Side-chain changes in a nanobody against a carrier domain-containing protein

The target is a carrier domain-containing protein from Streptomycetaceae.

Target sequence: MTLHPMVPEWLGPAEWDEAEDATGVTAPTPAELAAADPAARAALVEEYLRHEVAGILRTDPERVDPASPLTVVGIGSRTGVELQRRVHGAIGVELDLRTVLGAASITGLAAHTAESVAGVITASAARG

Starting nanobody, numbered sequentially rather than by an antibody scheme: QVQLQESGGGLVQAGGSLRLSCAASGRSFLRLVIGWFRKAPGKEREFVAAIIVISGTTYYADSVKGRFAFSRDNAKNTVYLQMNSLKPEDTAVYYCVAKPLRNEDPSDESEYDYWGQGTQVTVSS

Here is the predicted structure of the unmutated complex.
């Protein structure tokens, strides 16, 4: 039996991670996601993804067009894996790399990502 | 870092209306709780109203409930407080306030991290 590699604890940021500062580039919190309706969840996730992509590409978020394909914006295999890790570490969603690289837009990826969060919350509430 | 810009104060006769505006910059607008406190001469500063921007849930002090109403313009990162049926006792400096969404009491003054400069509302009898 082969155990899958597990990310130790979280793929949380390093202790020096700038994600904790007050810039507003932080991931949506559980409280925010719980309070949001589906449209608001997608909007929160879109803003977060736009800022993460900008950080990975070392550019301003305003220069990241949320309507462009991620590959057109500049996300490739290496940077797609980095985005995947940041999203999983921040909000616990496991994005498939194929989904990231194949996304028609950050807006579309955000909607997909937000549905994964909503699906987990909905399934828990139904069993609860 | 959130910057708050109030506007819309002024002088109005009792029974009149004013609309206060509060524009927020520097932090995601959807992630804020935005509210108003007011300070009248000889009185302690008091809670007026708050909105959880992401859900649209609003809270009002009993003294303003039914007369004051929030609205928001997410595209402009702005909330509005419509103040109708104004009374002389509504005369005060009104402060826009903001905090991140936390599991906290929106009427608790000490929970608000960001404060505007204040706008004067004067209601003459």
């Amino acid at each position: 039996m082969t155990l899958h590699p597990m990310v130790p604890e979280w793929l949380g940021p390093a202790e020096w991670d700038e994600a904790e500062d007050a810039t507003g580039v932080t991931a949506p919190t559980p409280a925010e996601l719980a309070a949001a309706d589906p449209a608001a969840r997608a909007a929160l996730v879109e803003e977060y993804l736009r800022h993460e992509v900008a950080g990975i590409l070392r550019t301003d978020p305003e220069r990241v067009d949320p309507a462009s394909p991620l590959t057109v914006v500049g996300i490739g295999s290496r940077t797609g894996v980095e985005l995947q890790r940041r999203v999983h570490g921040a909000i616990g969603v496991e994005l498939d790399l194929r989904t990231v690289l194949g996304a028609a837009s950050i807006t579309g990826l955000a909607a997909h990502t937000a549905e994964s969060v909503a699906g987990v919350i909905t399934a828990s509430a139904a069993r609860g | 870092q959130v910057q708050l810009q109030e506007s819309g104060g002024g002088l109005v006769q009792a029974g009149g209306s004013l609309r206060l505006s509060c524009a927020a910059s520097g932090r995601s607008f959807l992630r804020l709780v935005i509210g108003w406190f007011r300070k009248a001469p000889g009185k302690e500063r008091e809670f007026v109203a708050a909105i959880i921007v992401i859900s649209g849930t609003t809270y009002y002090a009993d003294s303003v409930k039914g007369r004051f109403a929030f609205s928001r313009d997410n595209a402009k990162n702005t909330v509005y407080l419509q103040m109708n049926s104004l009374k002389p006792e509504d005369t005060a400096v009104y402060y826009c306030v903001a905090k991140p969404l936390r599991n906290e009491d929106p009427s608790d003054e000490s929970e608000y991290d960001y404060w505007g400069q204040g706008t004067q509302v004067t209601v003459s009898s």

All structures and binding effects described here are computed predictions, not measurements.

What happens on changing the binder's Ile54 to Leu? In the starting design, this CDR2 residue rests against target Ala35, Ala36, Ala40 and Leu44.

Result: The mutant ranks lower, so the start remains the working design. No reliable binding pose emerges. Since the two side chains are equally large and hydrophobic, their branching may matter in this setting.

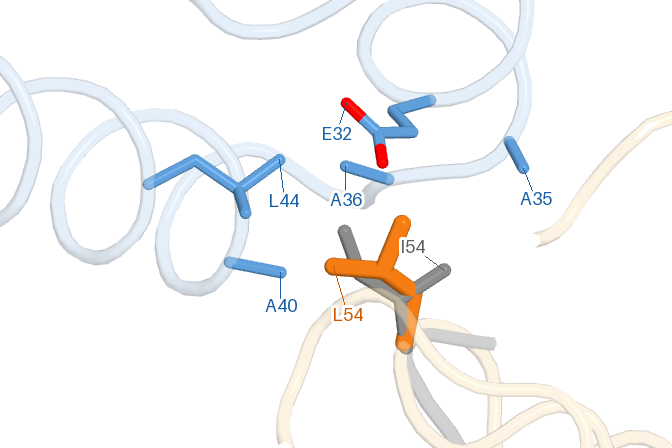
Ile54 to Leu, overlaid on the earlier pose, with the old side chain gray, the new one orange and target residues, including Ala35, Ala36, Ala40 and Leu44, blue. These views use one predicted model apiece and draw its polar contacts as dashes; only those that persist from model to model count as bonds in the text.

How does the binder fare with Arg31 to Leu and Leu101 to His? Arg31, in CDR1, hydrogen-bonds to target Thr26 and Ala27, forms a salt bridge with Glu32 and lies against Leu44. The binder's Leu101, in CDR3, also touches target Glu32.

Result: The predicted effect is negative, and the binder's placement becomes uncertain. Leucine cannot supply arginine's charge or side-chain hydrogen bonds, a plausible cost, although histidine may contribute too.

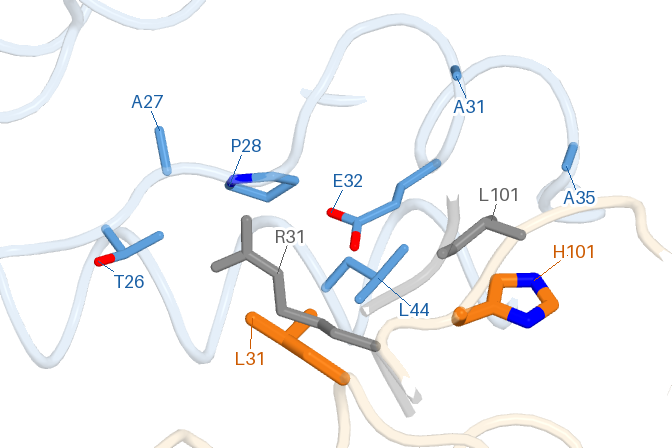
Arg31 to Leu and Leu101 to His, near target Thr26, Ala27, Glu32 and Leu44.

What follows from two aromatic changes in the binder, Leu30 to Phe and Leu101 to Tyr? Leu30, in CDR1, only grazes target Ala43, while Leu101 meets target Glu32.

Result: The pair is expected to hurt, and yields no dependable pose. One or both rings may fit poorly, but their effects cannot be separated.

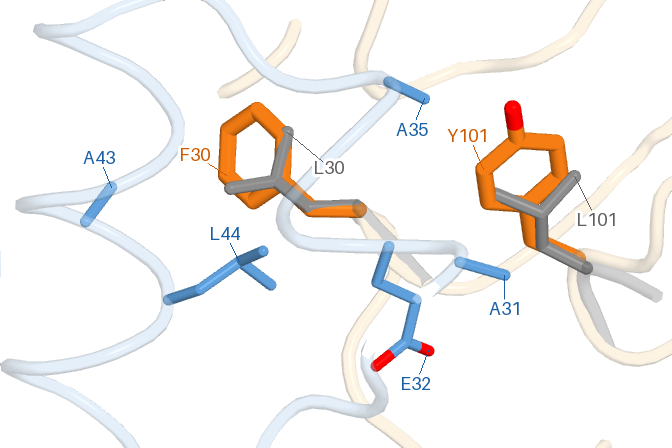
Leu30 to Phe and Leu101 to Tyr, overlaid on the earlier pose near target Glu32 and Ala43.

What is the effect of Ser28 to Asp? This binder CDR1 serine has no consistent contact with the target.

Result: Predicted affinity is lower, and the pose is unresolved. Lost contacts do not explain this, though an added negative charge may be unwelcome near an acidic target surface.

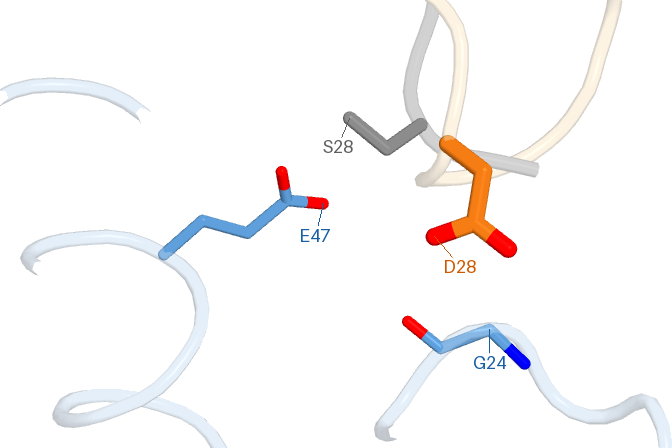
Ser28 to Asp, overlaid on the earlier pose with target Gly24 and Glu47.

How do Leu101 to Phe and Glu104 to Gly, both in the binder's CDR3, affect the design? Leu101 touches target Glu32, whereas Glu104 has no regular partner.

Result: The mutant ranks higher and becomes the working design. Phe101 covers target Ala31, Glu32 and Ala35, while Gly104 makes no lasting contact. The pose shifts, and the binder's framework Arg72 forms a salt bridge with target Asp37. Binder Ile54 trades target Ala40 for Glu32 and gains a backbone-to-backbone hydrogen bond with Asp37. A flat ring plausibly suits the small alanines of this helix, but removing the charge at 104 or loosening the loop could also help.

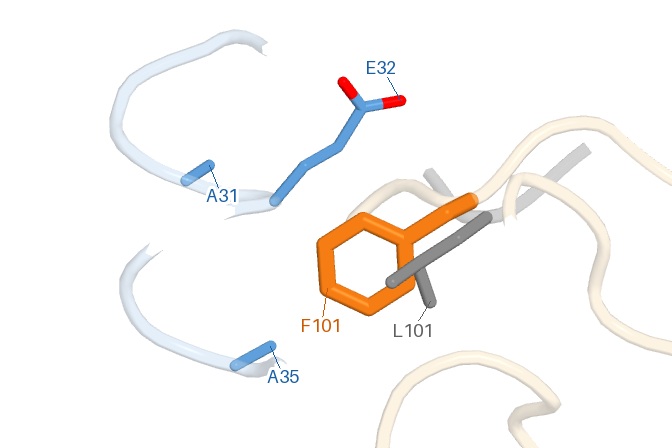
Leu101 to Phe, beside target Ala31, Glu32 and Ala35.

What comes of changing the binder's Leu30 to Tyr and Ser55 to Pro? Leu30 now leans on target Leu44, and Ser55, in CDR2, brushes target Ala35 and Asp37.

Result: Predicted affinity is much lower, with no well-defined pose. Proline may distort the backbone next to binder Ile54, or tyrosine may crowd the target helix.

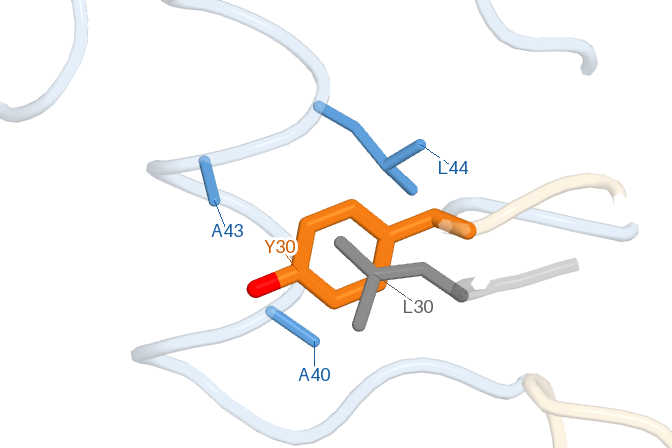
Leu30 to Tyr, beside target Ala40, Ala43 and Leu44.

Where does a binder with Ser55 to His and Phe101 to Arg rank? Ser55 lightly touches target Ala35 and Asp37, and Phe101 lies across target Ala31, Glu32 and Ala35.

Result: It ranks far lower and cannot be placed reliably. Despite the nearby target Glu32, a flexible, charged arginine is probably a poor substitute for a ring on two alanines. Histidine's share is unknown.

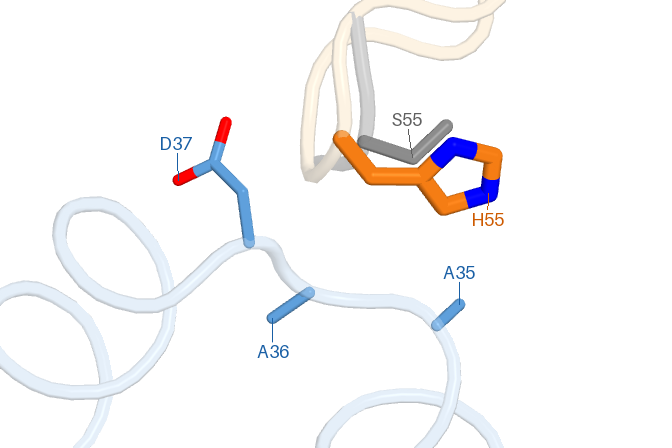
Ser55 to His, overlaid on the earlier pose near target Ala35, Ala36 and Asp37.

What if the binder takes Arg31 to Tyr and Ile54 to Glu? Arg31 bonds to the target backbone at Thr26 and Ala27, pairs with Glu32 and touches Leu44. Binder Ile54 sits among target Glu32, Ala35, Ala36 and Leu44, with a backbone bond to Asp37.

Result: The predicted effect is strongly negative, and no clear pose remains. Tyrosine cannot form the salt bridge, and glutamate brings a negative charge to a largely nonpolar patch flanked by acids. Either could account for the drop.

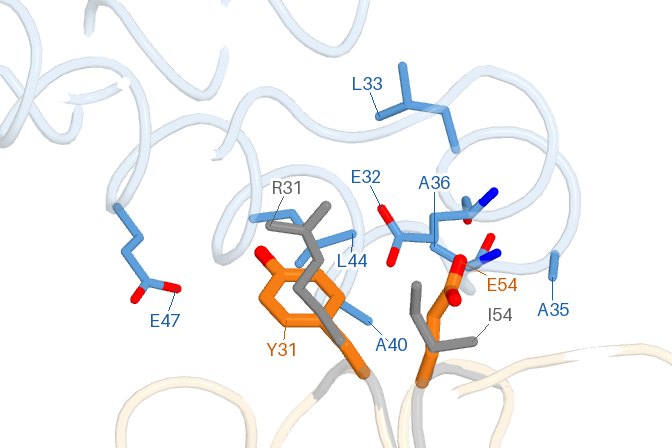
Arg31 to Tyr and Ile54 to Glu, overlaid on the earlier pose near target Glu32, Ala36 and Leu44.

How does the binder respond to Arg27 to Lys with Ser55 to Tyr? Arg27, in CDR1, has no stable contact in the working design, and Ser55 skims target Ala35 and Asp37.

Result: These changes are expected to hurt greatly, leaving the binding geometry uncertain. Lysine preserves the charge, so the bulky tyrosine is the likelier cause, though it is not tested alone.

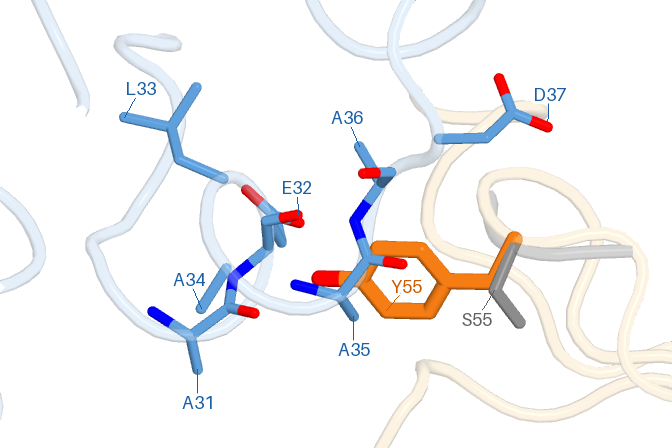
Ser55 to Tyr, overlaid on the earlier pose along target Ala31 through Asp37.

What does Ser55 to Arg do by itself? The binder's serine makes only glancing contact with target Ala35 and Asp37.

Result: The mutant ranks far lower and lacks a trustworthy pose. Although pairing with target Asp37 looks possible, this position may have too little room for a long side chain.

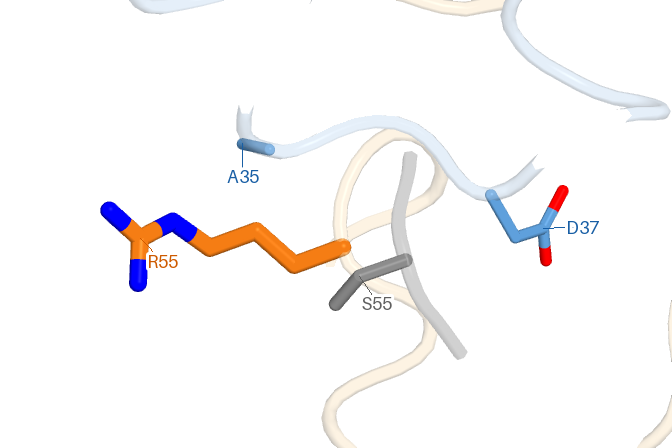
Ser55 to Arg, beside target Ala35 and Asp37.

What about Ser55 to Asn together with Asn103 to Asp? Binder Ser55 again just reaches target Ala35 and Asp37, while Asn103, in CDR3, has no persistent contact.

Result: The predicted effect is positive, and both changes enter the working design. Asn55 hydrogen-bonds to the backbone of target Ala35, and binder Asp103 still has no steady partner. A compact amide seems to have a suitable reach, although an indirect contribution from Asp103 cannot be excluded.

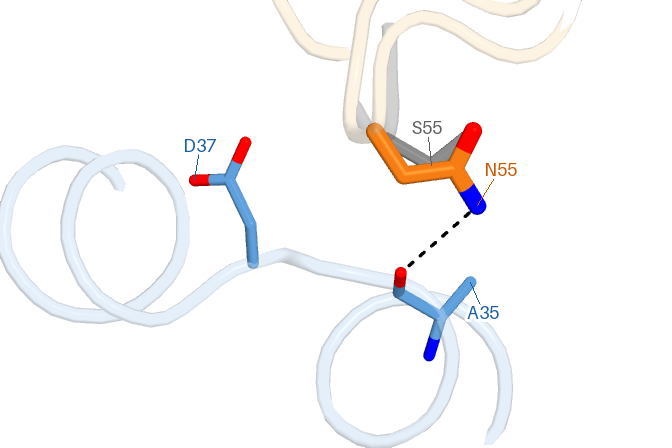
Ser55 to Asn, beside target Ala35 and Asp37.

How does Ile54 to Leu fare in this working design? Here the binder's isoleucine contacts target Glu32, Ala35, Ala36 and Leu44.

Result: Predicted affinity is higher, and the change is kept. Leu54 retains target Glu32, Ala36 and Leu44, gives up Ala35, and restores the backbone bond to Asp37, which the preceding design lacks. Binder Leu30 also settles against target Ala43. The same change ranks lower in the starting design, so the intervening changes and shifted pose probably alter which shape fits.

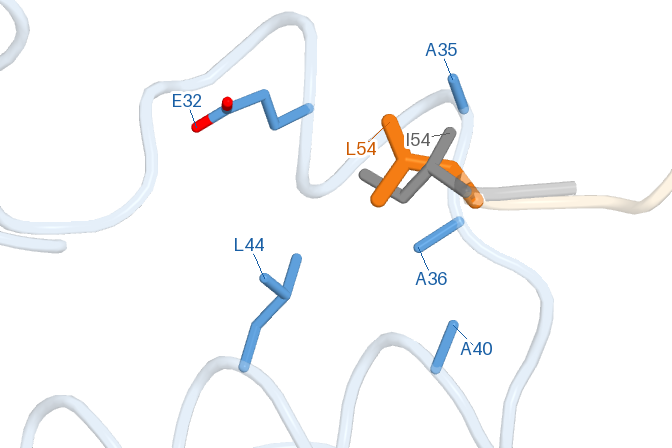
Ile54 to Leu, among target Glu32, Ala35, Ala36, Ala40 and Leu44.

What happens with the binder's Arg31 to Leu and Phe101 to Trp? Arg31 engages the target backbone at Thr26 and Ala27, plus Glu32 and Leu44. Binder Phe101 rests on target Ala31, Glu32 and Ala35.

Result: A large negative effect is predicted, with no settled pose. Loss of arginine's polar bonds is a likely factor, as in the other mutants that replace it, and tryptophan may also be too large.

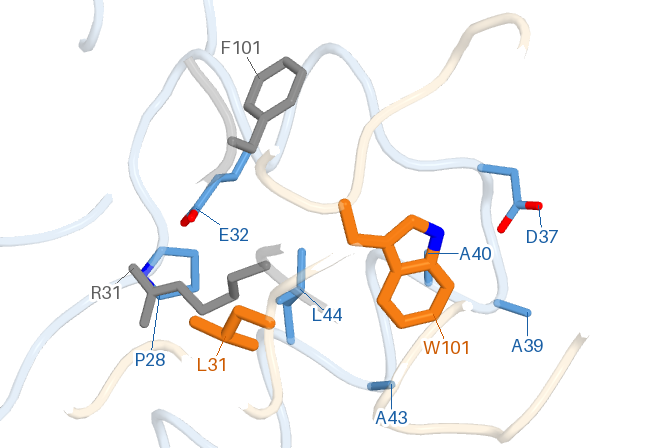
Arg31 to Leu and Phe101 to Trp, with target Pro28, Glu32, Asp37 and Leu44.

What follows from returning the binder's Asn55 to Ser and Phe101 to Leu? Asn55 bonds to the backbone of target Ala35, and Phe101 spans target Ala31, Glu32 and Ala35.

Result: This mutant ranks much lower, and its placement is unreliable. Both the amide and the ring are gone, which suggests that the other retained changes cannot support the interface without at least one of them.

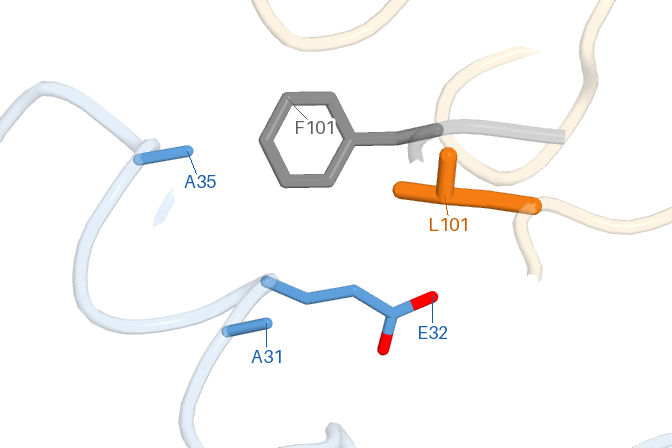
Phe101 to Leu, beside target Ala31, Glu32 and Ala35.

How does a binder carrying Leu54 to Phe and Phe101 to Ile compare? Leu54 touches target Glu32, Ala36 and Leu44 and shares a backbone bond with Asp37. Binder Phe101 covers target Ala31, Glu32 and Ala35.

Result: Predicted affinity is far lower, and no convincing pose is found. Branched isoleucine may not cover the helix as a ring does, while the extra bulk at 54 may add strain.

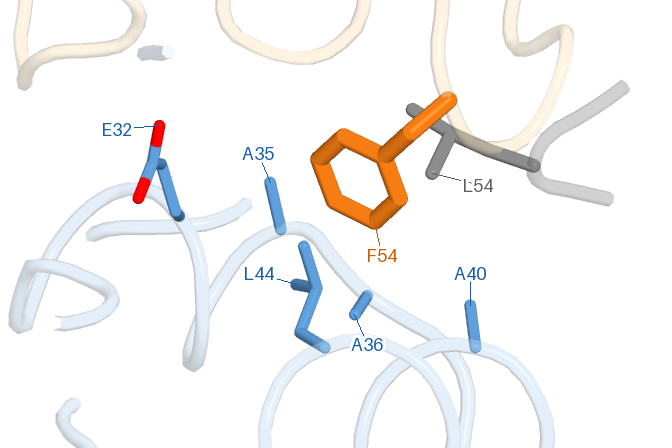
Leu54 to Phe, among target Glu32, Ala36 and Leu44.

What is the effect of the binder's Leu30 to Phe and Phe101 to Tyr? Leu30 meets target Ala43, and Phe101 meets target Ala31, Glu32 and Ala35.

Result: The pair is expected to hurt substantially. In a shifted pose, Phe30 reaches target Ala40 and Ala43, but Tyr101 keeps only target Ala35. The added hydroxyl may unseat the ring, or the larger residue at 30 may push the binder out of position.

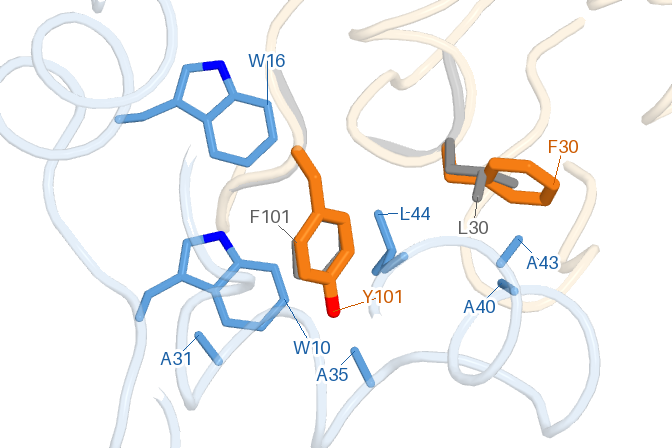
Leu30 to Phe and Phe101 to Tyr, with the earlier binder overlaid on the new pose, near target Ala31, Ala35, Ala40 and Ala43.

What if Phe101 to Tyr comes with Leu30 to Ser instead? The binder's ring again starts on target Ala31, Glu32 and Ala35, and its leucine on target Ala43.

Result: The mutant ranks far lower, this time without a credible pose. Tyrosine fares poorly alongside both a large and a small residue at 30, which casts suspicion on its hydroxyl, though both mutants also lose Leu30.

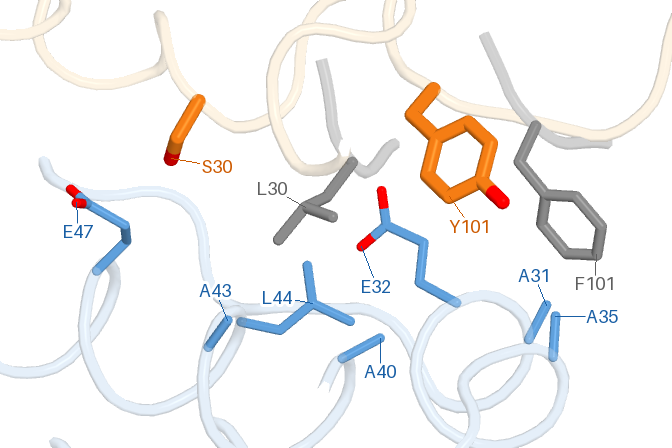
Leu30 to Ser and Phe101 to Tyr, near target Ala31, Glu32, Ala35 and Ala43.

How do Leu54 to Phe and Asn55 to Ser affect the binder? Leu54 lies against target Glu32, Ala36 and Leu44 with its backbone bonded to Asp37, and binder Asn55 bonds to target Ala35.

Result: The predicted effect is negative, so the working design stands. The pose moves, with Phe54 touching target Glu32, Ala35, Ala36 and Leu44, and binder Ser28 gaining a hydrogen bond to target Glu47. However, Ser55 has no stable contact, and target Asp37 loses both the backbone bond and its salt bridge with binder Arg72. Those polar losses probably outweigh the gains.

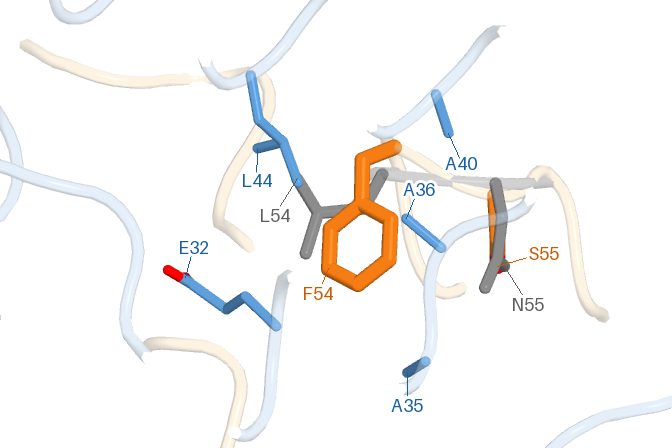
Leu54 to Phe and Asn55 to Ser, with the earlier binder overlaid on the new pose, near target Glu32, Ala35, Ala36 and Leu44.

The best design overall carries Ile54 to Leu, Ser55 to Asn, Leu101 to Phe, Asn103 to Asp and Glu104 to Gly. It ranks far higher than the start, and its interface is predicted with moderate confidence.

Final sequence: QVQLQESGGGLVQAGGSLRLSCAASGRSFLRLVIGWFRKAPGKEREFVAAIIVLNGTTYYADSVKGRFAFSRDNAKNTVYLQMNSLKPEDTAVYYCVAKPFRDGDPSDESEYDYWGQGTQVTVSS

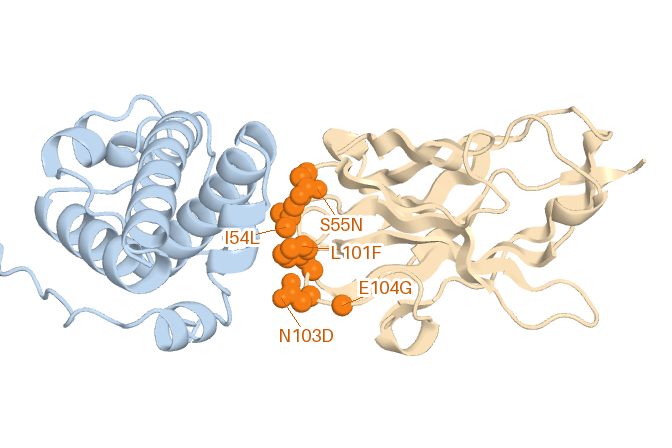
The final complex, with the target pale blue, the binder pale orange and side chains that differ from the start as orange spheres.

Against this target, the predictions favor nonpolar side chains fitted to its alanine-rich helices, surrounded by bonds to its backbone and acidic residues. On the binder, that means Phe101 over target Ala31, Glu32 and Ala35, a leucine at 30 against target Ala43, and an aliphatic residue at 54 against target Ala36 and Leu44, with leucine preferred once the other changes are present.

The favored polar residues are Arg31, linking the target backbone at Thr26 and Ala27 with Glu32, a compact Asn55 for the backbone of target Ala35, and Arg72 for target Asp37. In the final model, binder Arg27 also forms salt bridges with target Glu47 and Glu62.

The predictions disfavor aspartate at binder position 28 and arginine at 55. With less certainty, because the changes come in pairs, they also disfavor replacing Arg31 or Phe101, rings at 30, 54 or 55, and an acid at 54.